Mutations in a minibinder against a Hymenobacter DUF6985 domain-containing protein

Target, the DUF6985 domain-containing protein from Hymenobacter: MLNWKETLRFSEFEGLTATVLLDFLRRKEPVSISFGEYGDMTELTSEAEAATEILLQRLPDLEQIVASTAFEHYQNVSREFKRIYGEKVEIPFAADAAALLPFYQLQRIYLPEDSEEGRFGLGFECEWEIEHGFGIQFRNWKIVEVGGDAEAFSFYD

Starting binder: MTIEEIVERFAKKFERILKSKEKIDKDFLREFFKDLMKYDKNEAEEIGKSILKELLEKYYPEKAEEMYNFFVRILFKAIHGYKKQQ

In silico complex, binder last:
Amino acid sequence: MLNWKETLRFSEFEGLTATVLLDFLRRKEPVSISFGEYGDMTELTSEAEAATEILLQRLPDLEQIVASTAFEHYQNVSREFKRIYGEKVEIPFAADAAALLPFYQLQRIYLPEDSEEGRFGLGFECEWEIEHGFGIQFRNWKIVEVGGDAEAFSFYD
Amino acid sequence: MTIEEIVERFAKKFERILKSKEKIDKDFLREFFKDLMKYDKNEAEEIGKSILKELLEKYYPEKAEEMYNFFVRILFKAIHGYKKQQ
């Protein structure tokens, strides 16, 4: 029952966006969908519509790979923080991917201007990297980039 | 070019665009962020955020937070993406 097209709006600076209530990674939260890397799409194309519909339908199938990827990112960031700042930097403790779930949430889905099925980004808020967040970029339904939120929508070829 | 010169150049052009409420030119943003690539990532991020916050609060106080969050995402995209292409 995800009628995201009824929420489409155009913002002068963010461009075309929608908002959808998603049940993902044991959270049921509003998630923004952004179309176009630079906020310059003004109308929903048939390609973007189709890519979004299939993405929302298949998103539950991605939970496992997203959760494991988040845990790997968390471990890497935690290790780097401890190397640079020592034990005094406070970050959440999680022993595995399931334990990490309360410490991040999906905030934004990114669709590139030249939309195609399986090419998108997922942007998360997270408690282990508050300023840069956590992001995953997919191409052909496979992860091609992991990092902060910027990596989720840097659709370089 | 010095940091002060880069800041002044960007501030003048960005201020003009905001005053006119014209569509933000992607080439302008890309070129400005490219100049910041001369500095380390953290310094470039702080300079860019400071400029964006100052100008947006001055010219768009009602929407400053929304616009700031959007432009910071673009700033980080340019800094992170450009360095990975090197």

All structures and binding effects described here were predicted by computation, not measured.

1. The first mutant was K41V/H80A. Binder H80, in helix 4, lay against target E151 and hydrogen-bonded to it, while loop residue K41 had no steady target contact. Binding was predicted to improve, and the mutant became the incumbent. A80 only grazed E151 and V41 stayed off the target, so the contacts did not explain the gain.

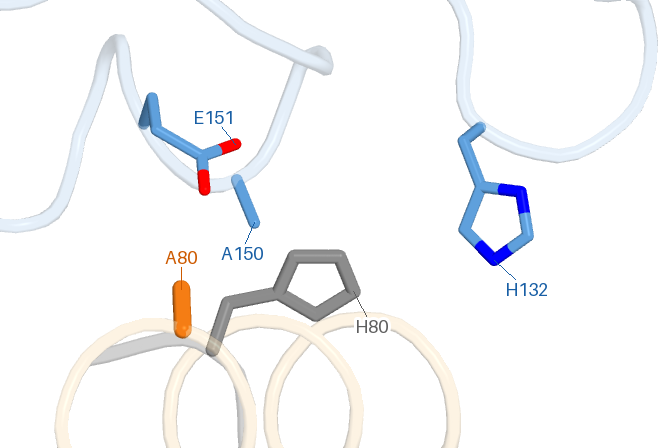
Binder H80A, with the old side chain gray, the new one orange, and target H132, A150 and E151 blue. These views use one predicted model apiece and draw its polar contacts as dashes; the text goes by what most predictions agree on, which may be fewer bonds.

2. E45V/F76Q changed two binder residues beside target E131 and H132. F76 rested on both, while E45, in helix 3, hydrogen-bonded to H132 near the like charge of E131. With these mutations, computed binding fell sharply, and the incumbent stood. No reliable bound structure emerged, perhaps because H132 lost two partners at once.

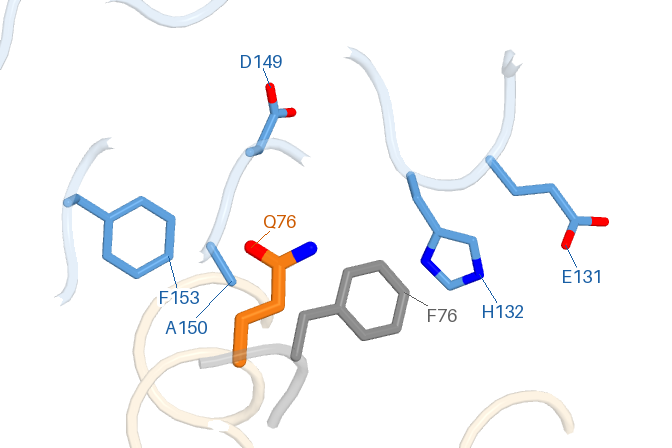
Binder F76Q near target E131, H132 and F153.

3. In Y39K/F76L/A80K, the binder gave up Y39, which had no steady contact, F76, which lay on target E131 and H132, and A80, which grazed target E151. The mutations were expected to raise affinity and were kept. L76 settled on target F153, and K39 made no lasting contact. K80 formed salt bridges with target E145 and E151 and lay along A150, S154 and Y156. A long, positive side chain plausibly suited this acidic patch, though its share of the gain was not isolated here.

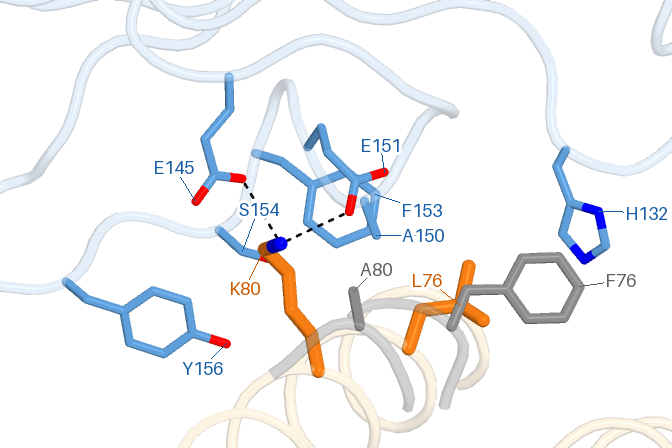
Binder A80K and F76L near target E145, E151, F153 and Y156.

4. E66L replaced a binder glutamate in helix 4 that leaned on target F13 and E14, despite sharing the charge of E14. Predicted binding was severely impaired, and the mutation was dropped. The binder could not be placed with confidence. Removing a repulsion might have seemed helpful, but this position may have needed a polar side chain more.

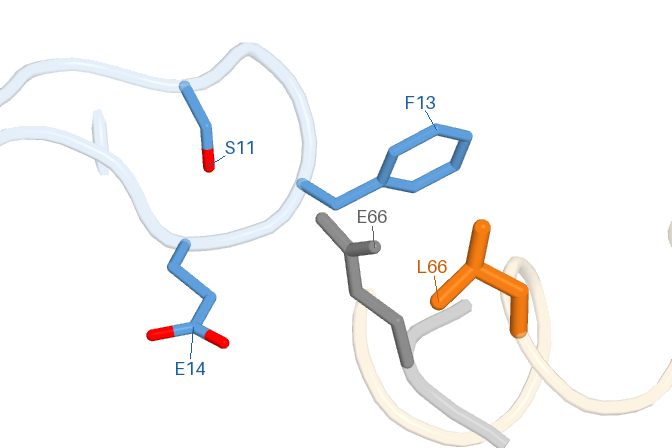
Binder E66L near target S11, F13 and E14.

5. M37A/A78E altered positions in binder helices 2 and 4, neither in steady contact with the target. Once the pair was applied, modelled binding rose greatly, giving a new incumbent. E78 only brushed target Y38 and A37 remained out of contact, but binder R30 now lay on Y38 and hydrogen-bonded to it, and binder F70 reached target E14. The effect may have come indirectly, through how the helices sat, and could not be assigned to either mutation.

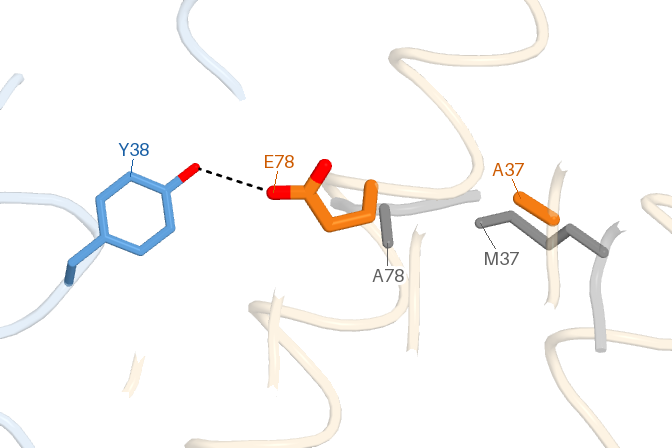
Binder A78E and M37A, shown with target Y38.

6. L76Y/K77I changed neighbors in binder helix 4. L76 touched target F153, while K77 formed a salt bridge with target E37, hydrogen-bonded to the F155 backbone and lay against Y38, S154 and Y156. The pair was expected to leave affinity about the same and was not adopted. Y76 covered target A150 and F153, and I77 touched E37, Y38, F153 and S154. The added packing may have offset the lysine's lost polar contacts.

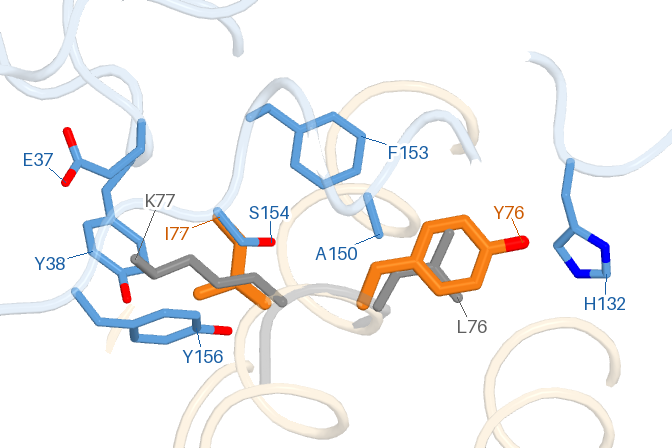
Binder K77I and L76Y near target E37, Y38, A150 and F153.

7. K80N removed the binder lysine that bridged target E145 and E151. Binding was predicted to weaken, so the incumbent kept K80. N80 managed a hydrogen bond to E151 but lost the salt bridges and the packing along target A150, S154 and Y156. Asparagine probably lacked the charge and reach for this patch.

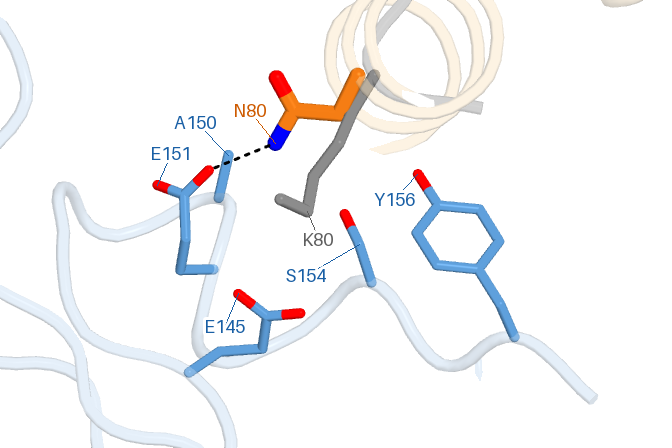
Binder K80N near target E145, E151, S154 and Y156.

8. K49E/K77A reversed the charge of binder K49, which paired with target E131, and shortened binder K77, which paired with target E37. Computed binding dropped steeply, with no dependable complex, and the mutant was set aside. E49 would likely have repelled E131, and alanine could not have supplied the packing that isoleucine offered at 77. Either mutation, or both, could have been responsible.

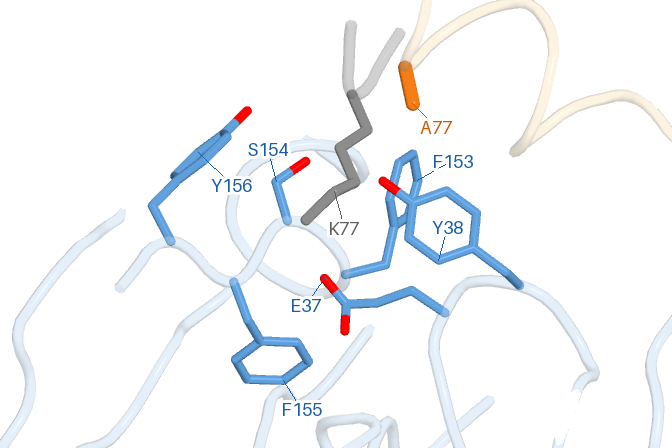
Binder K77A, overlaid on the incumbent's pose, near target E37, Y38, F155 and Y156.

9. K26Q/K80I replaced two binder lysines. K26, in helix 2, hydrogen-bonded to the backbone of target E12 and Y38, and K80 paired with target E145 and E151. The mutations were expected to lower affinity and were not kept. Q26 retained the bond to Y38 and rested against that residue. I80 touched target A150, E151 and S154 but could form no salt bridges, a likely source of the loss.

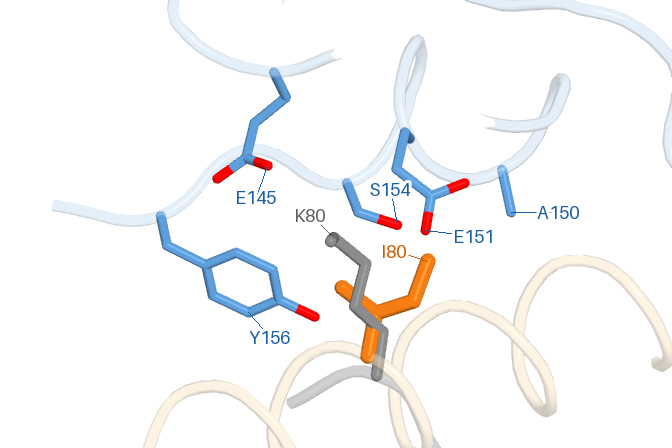
Binder K80I near target E145, A150, E151 and S154.

10. K80I was then made alone, again removing the binder's charged partner for target E145 and E151. Modelled binding was impaired, and the incumbent remained. I80 still lay against target A150, E151, S154 and Y156, as the lysine had. Together with K80N, this suggested that neither packing nor a neutral hydrogen bond could replace the charge. It also showed that K26Q was not needed to explain the previous loss.

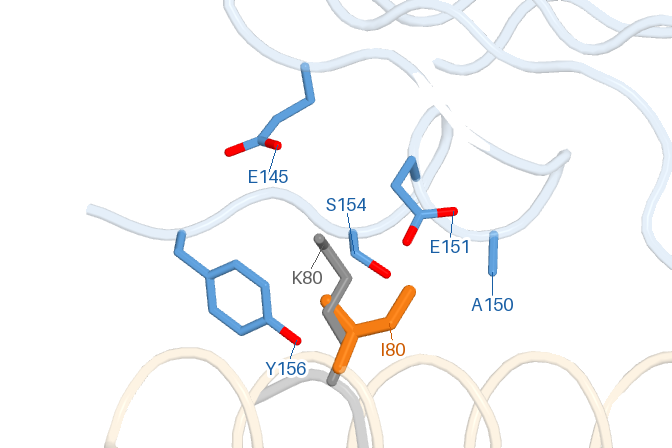
Binder K80I beside target E145, E151, S154 and Y156.

11. K26E/E78K/G81A combined two charge reversals with the replacement of a glycine. Binder K26 bonded to the backbone of target E12 and Y38, binder E78 brushed Y38, and the backbone of binder G81 bonded to target Y156. With all three applied, predicted binding fell heavily, and the mutant was discarded. It had no credible placement on the target. Repulsion between E26 and target E12 or D40 was one possible cause, and losing E78 or crowding position 81 were others.

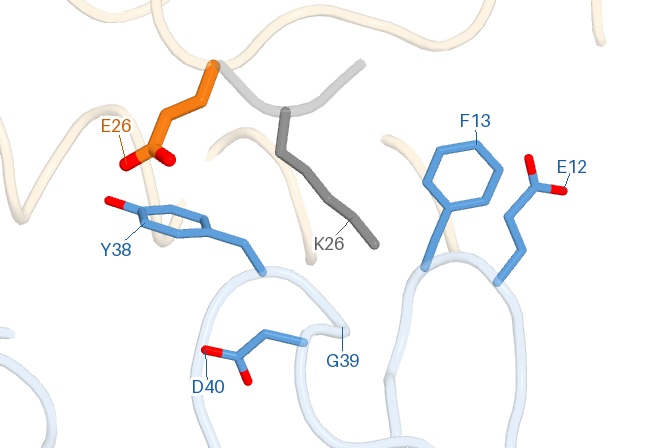
Binder K26E near target E12, Y38 and D40.

12. E66M/E78R removed two binder glutamates, E66, by then hydrogen-bonded to target S11, and E78, at the edge of target Y38. The pair was expected to lower affinity greatly and was rejected. The bound arrangement was uncertain. The result echoed both E66L and the mutant containing E78K, so either position could have contributed.

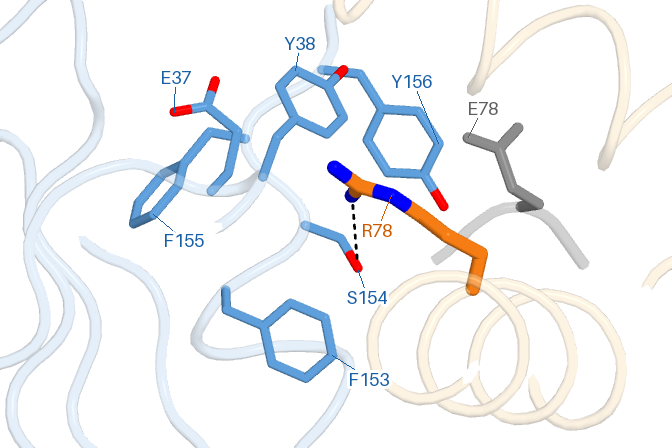
Binder E78R near target E37, Y38 and Y156.

13. I74T/G81M changed binder I74, which rested on target Y38, and binder G81, whose backbone bonded to target Y156. Predicted binding was much weaker, and the incumbent held. T74 still touched Y38, and M81 lay on Y156 without the backbone bond. Binder R30 and K77 also lost hydrogen bonds to target Y38 and F155, respectively. Threonine may have covered the aromatic ring less well, or the bulk of methionine may have shifted the helix.

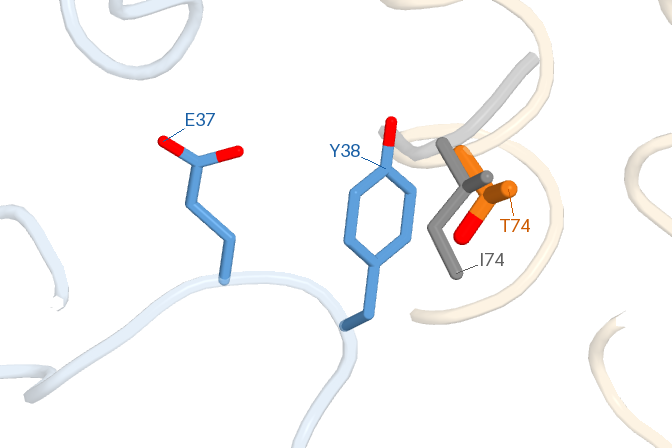
Binder I74T near target E37 and Y38.

14. K26V/K63N replaced binder K26, with its bonds to the backbone of target E12 and Y38, and binder K63, a loop residue lying on target F13. Computed binding stayed roughly flat, and the mutations were not carried forward. V26 leaned on Y38 and N63 still touched F13, suggesting that neither charge was essential while some packing remained.

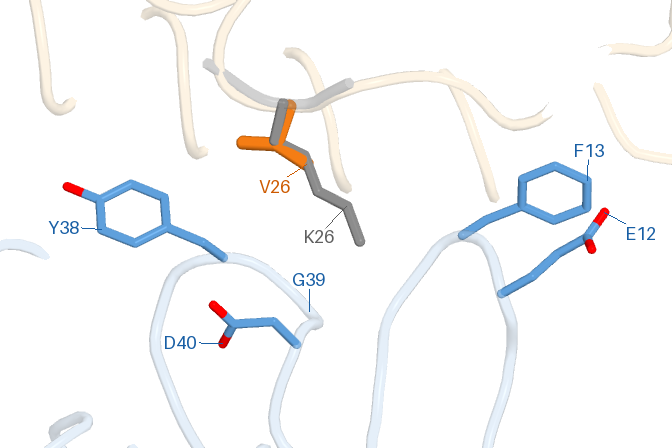
Binder K26V near target E12, F13, Y38 and D40.

15. F70V shrank a binder residue in helix 4 that sat against target F13, E14 and Y38. It was expected to raise affinity, and the mutant became the incumbent. V70 kept the same partners. Binder E66 gained packing on E14 and a hydrogen bond to its backbone, and binder K26 paired with target D40, although binder R30 left Y38. The smaller side chain may have let the helix sit closer to the target's loops.

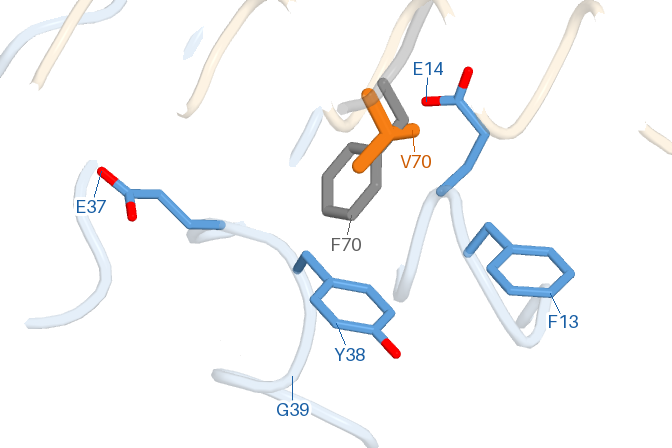
Binder F70V near target F13, E14 and Y38.

16. E66A/K80R shortened binder E66, which bonded to target S11 and the E14 backbone and lay on F13, and exchanged the lysine facing target E145 and E151. Predicted binding was badly impaired, with no trustworthy pose, and the incumbent stayed. Because arginine preserved the charge and E66L alone had been very damaging, E66A seemed the likelier cause, although K80R was never tried separately.

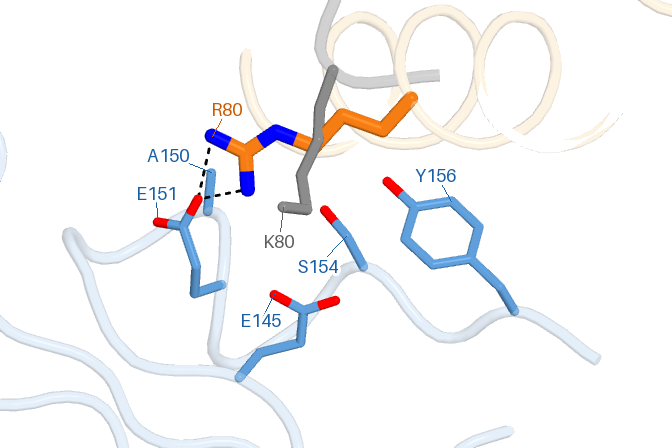
Binder K80R near target E145, E151 and Y156.

The best design overall was mutant 15, which carried M37A/Y39K/K41V/F70V/F76L/A78E/H80K relative to the start. It had a confidently modelled interface and was predicted to bind far better than the starting binder.

Final binder: MTIEEIVERFAKKFERILKSKEKIDKDFLREFFKDLAKKDVNEAEEIGKSILKELLEKYYPEKAEEMYNVFVRILLKEIKGYKKQQ

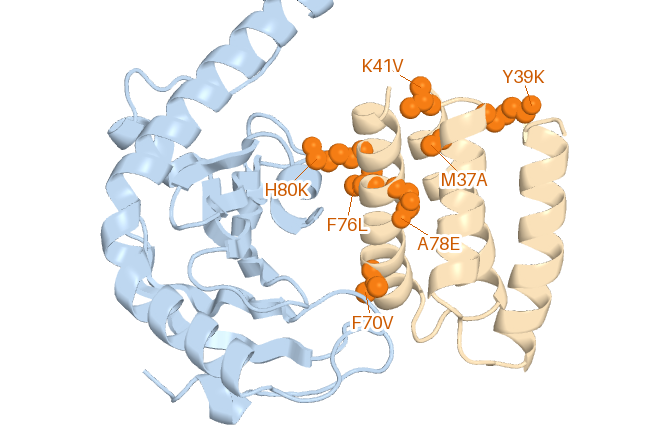
The final complex, with the target pale blue, the binder pale orange, and side chains that differ from the start as orange spheres.

The predictions favored a binder that met this acidic target with long, positive side chains, mostly on helix 4. The clearest case was binder K80, between target E145 and E151. Binder K49, R73, K77 and K84 paired with target E131, E14, E37 and E145, respectively, though none was mutated alone, and isoleucine was tolerated at 77 alongside L76Y. Glutamate was nevertheless preferred at binder position 66, beside target S11, F13 and E14. Binder E78 and A37 were worth keeping together, although neither made much direct contact.

Against the target's aromatic residues, the favored design used aliphatic side chains: V70 on target F13 and Y38, I74 on Y38, and L76 on F153. Only at 70 was that preference isolated, with valine ahead of phenylalanine. The predictions argued against neutral residues at binder position 80 and nonpolar ones at 66. On the weaker evidence of combined mutations, they also discouraged acids at 26 or 49, bases at 78, alanine at 77, threonine at 74, larger residues in place of G81, and the pair E45V/F76Q.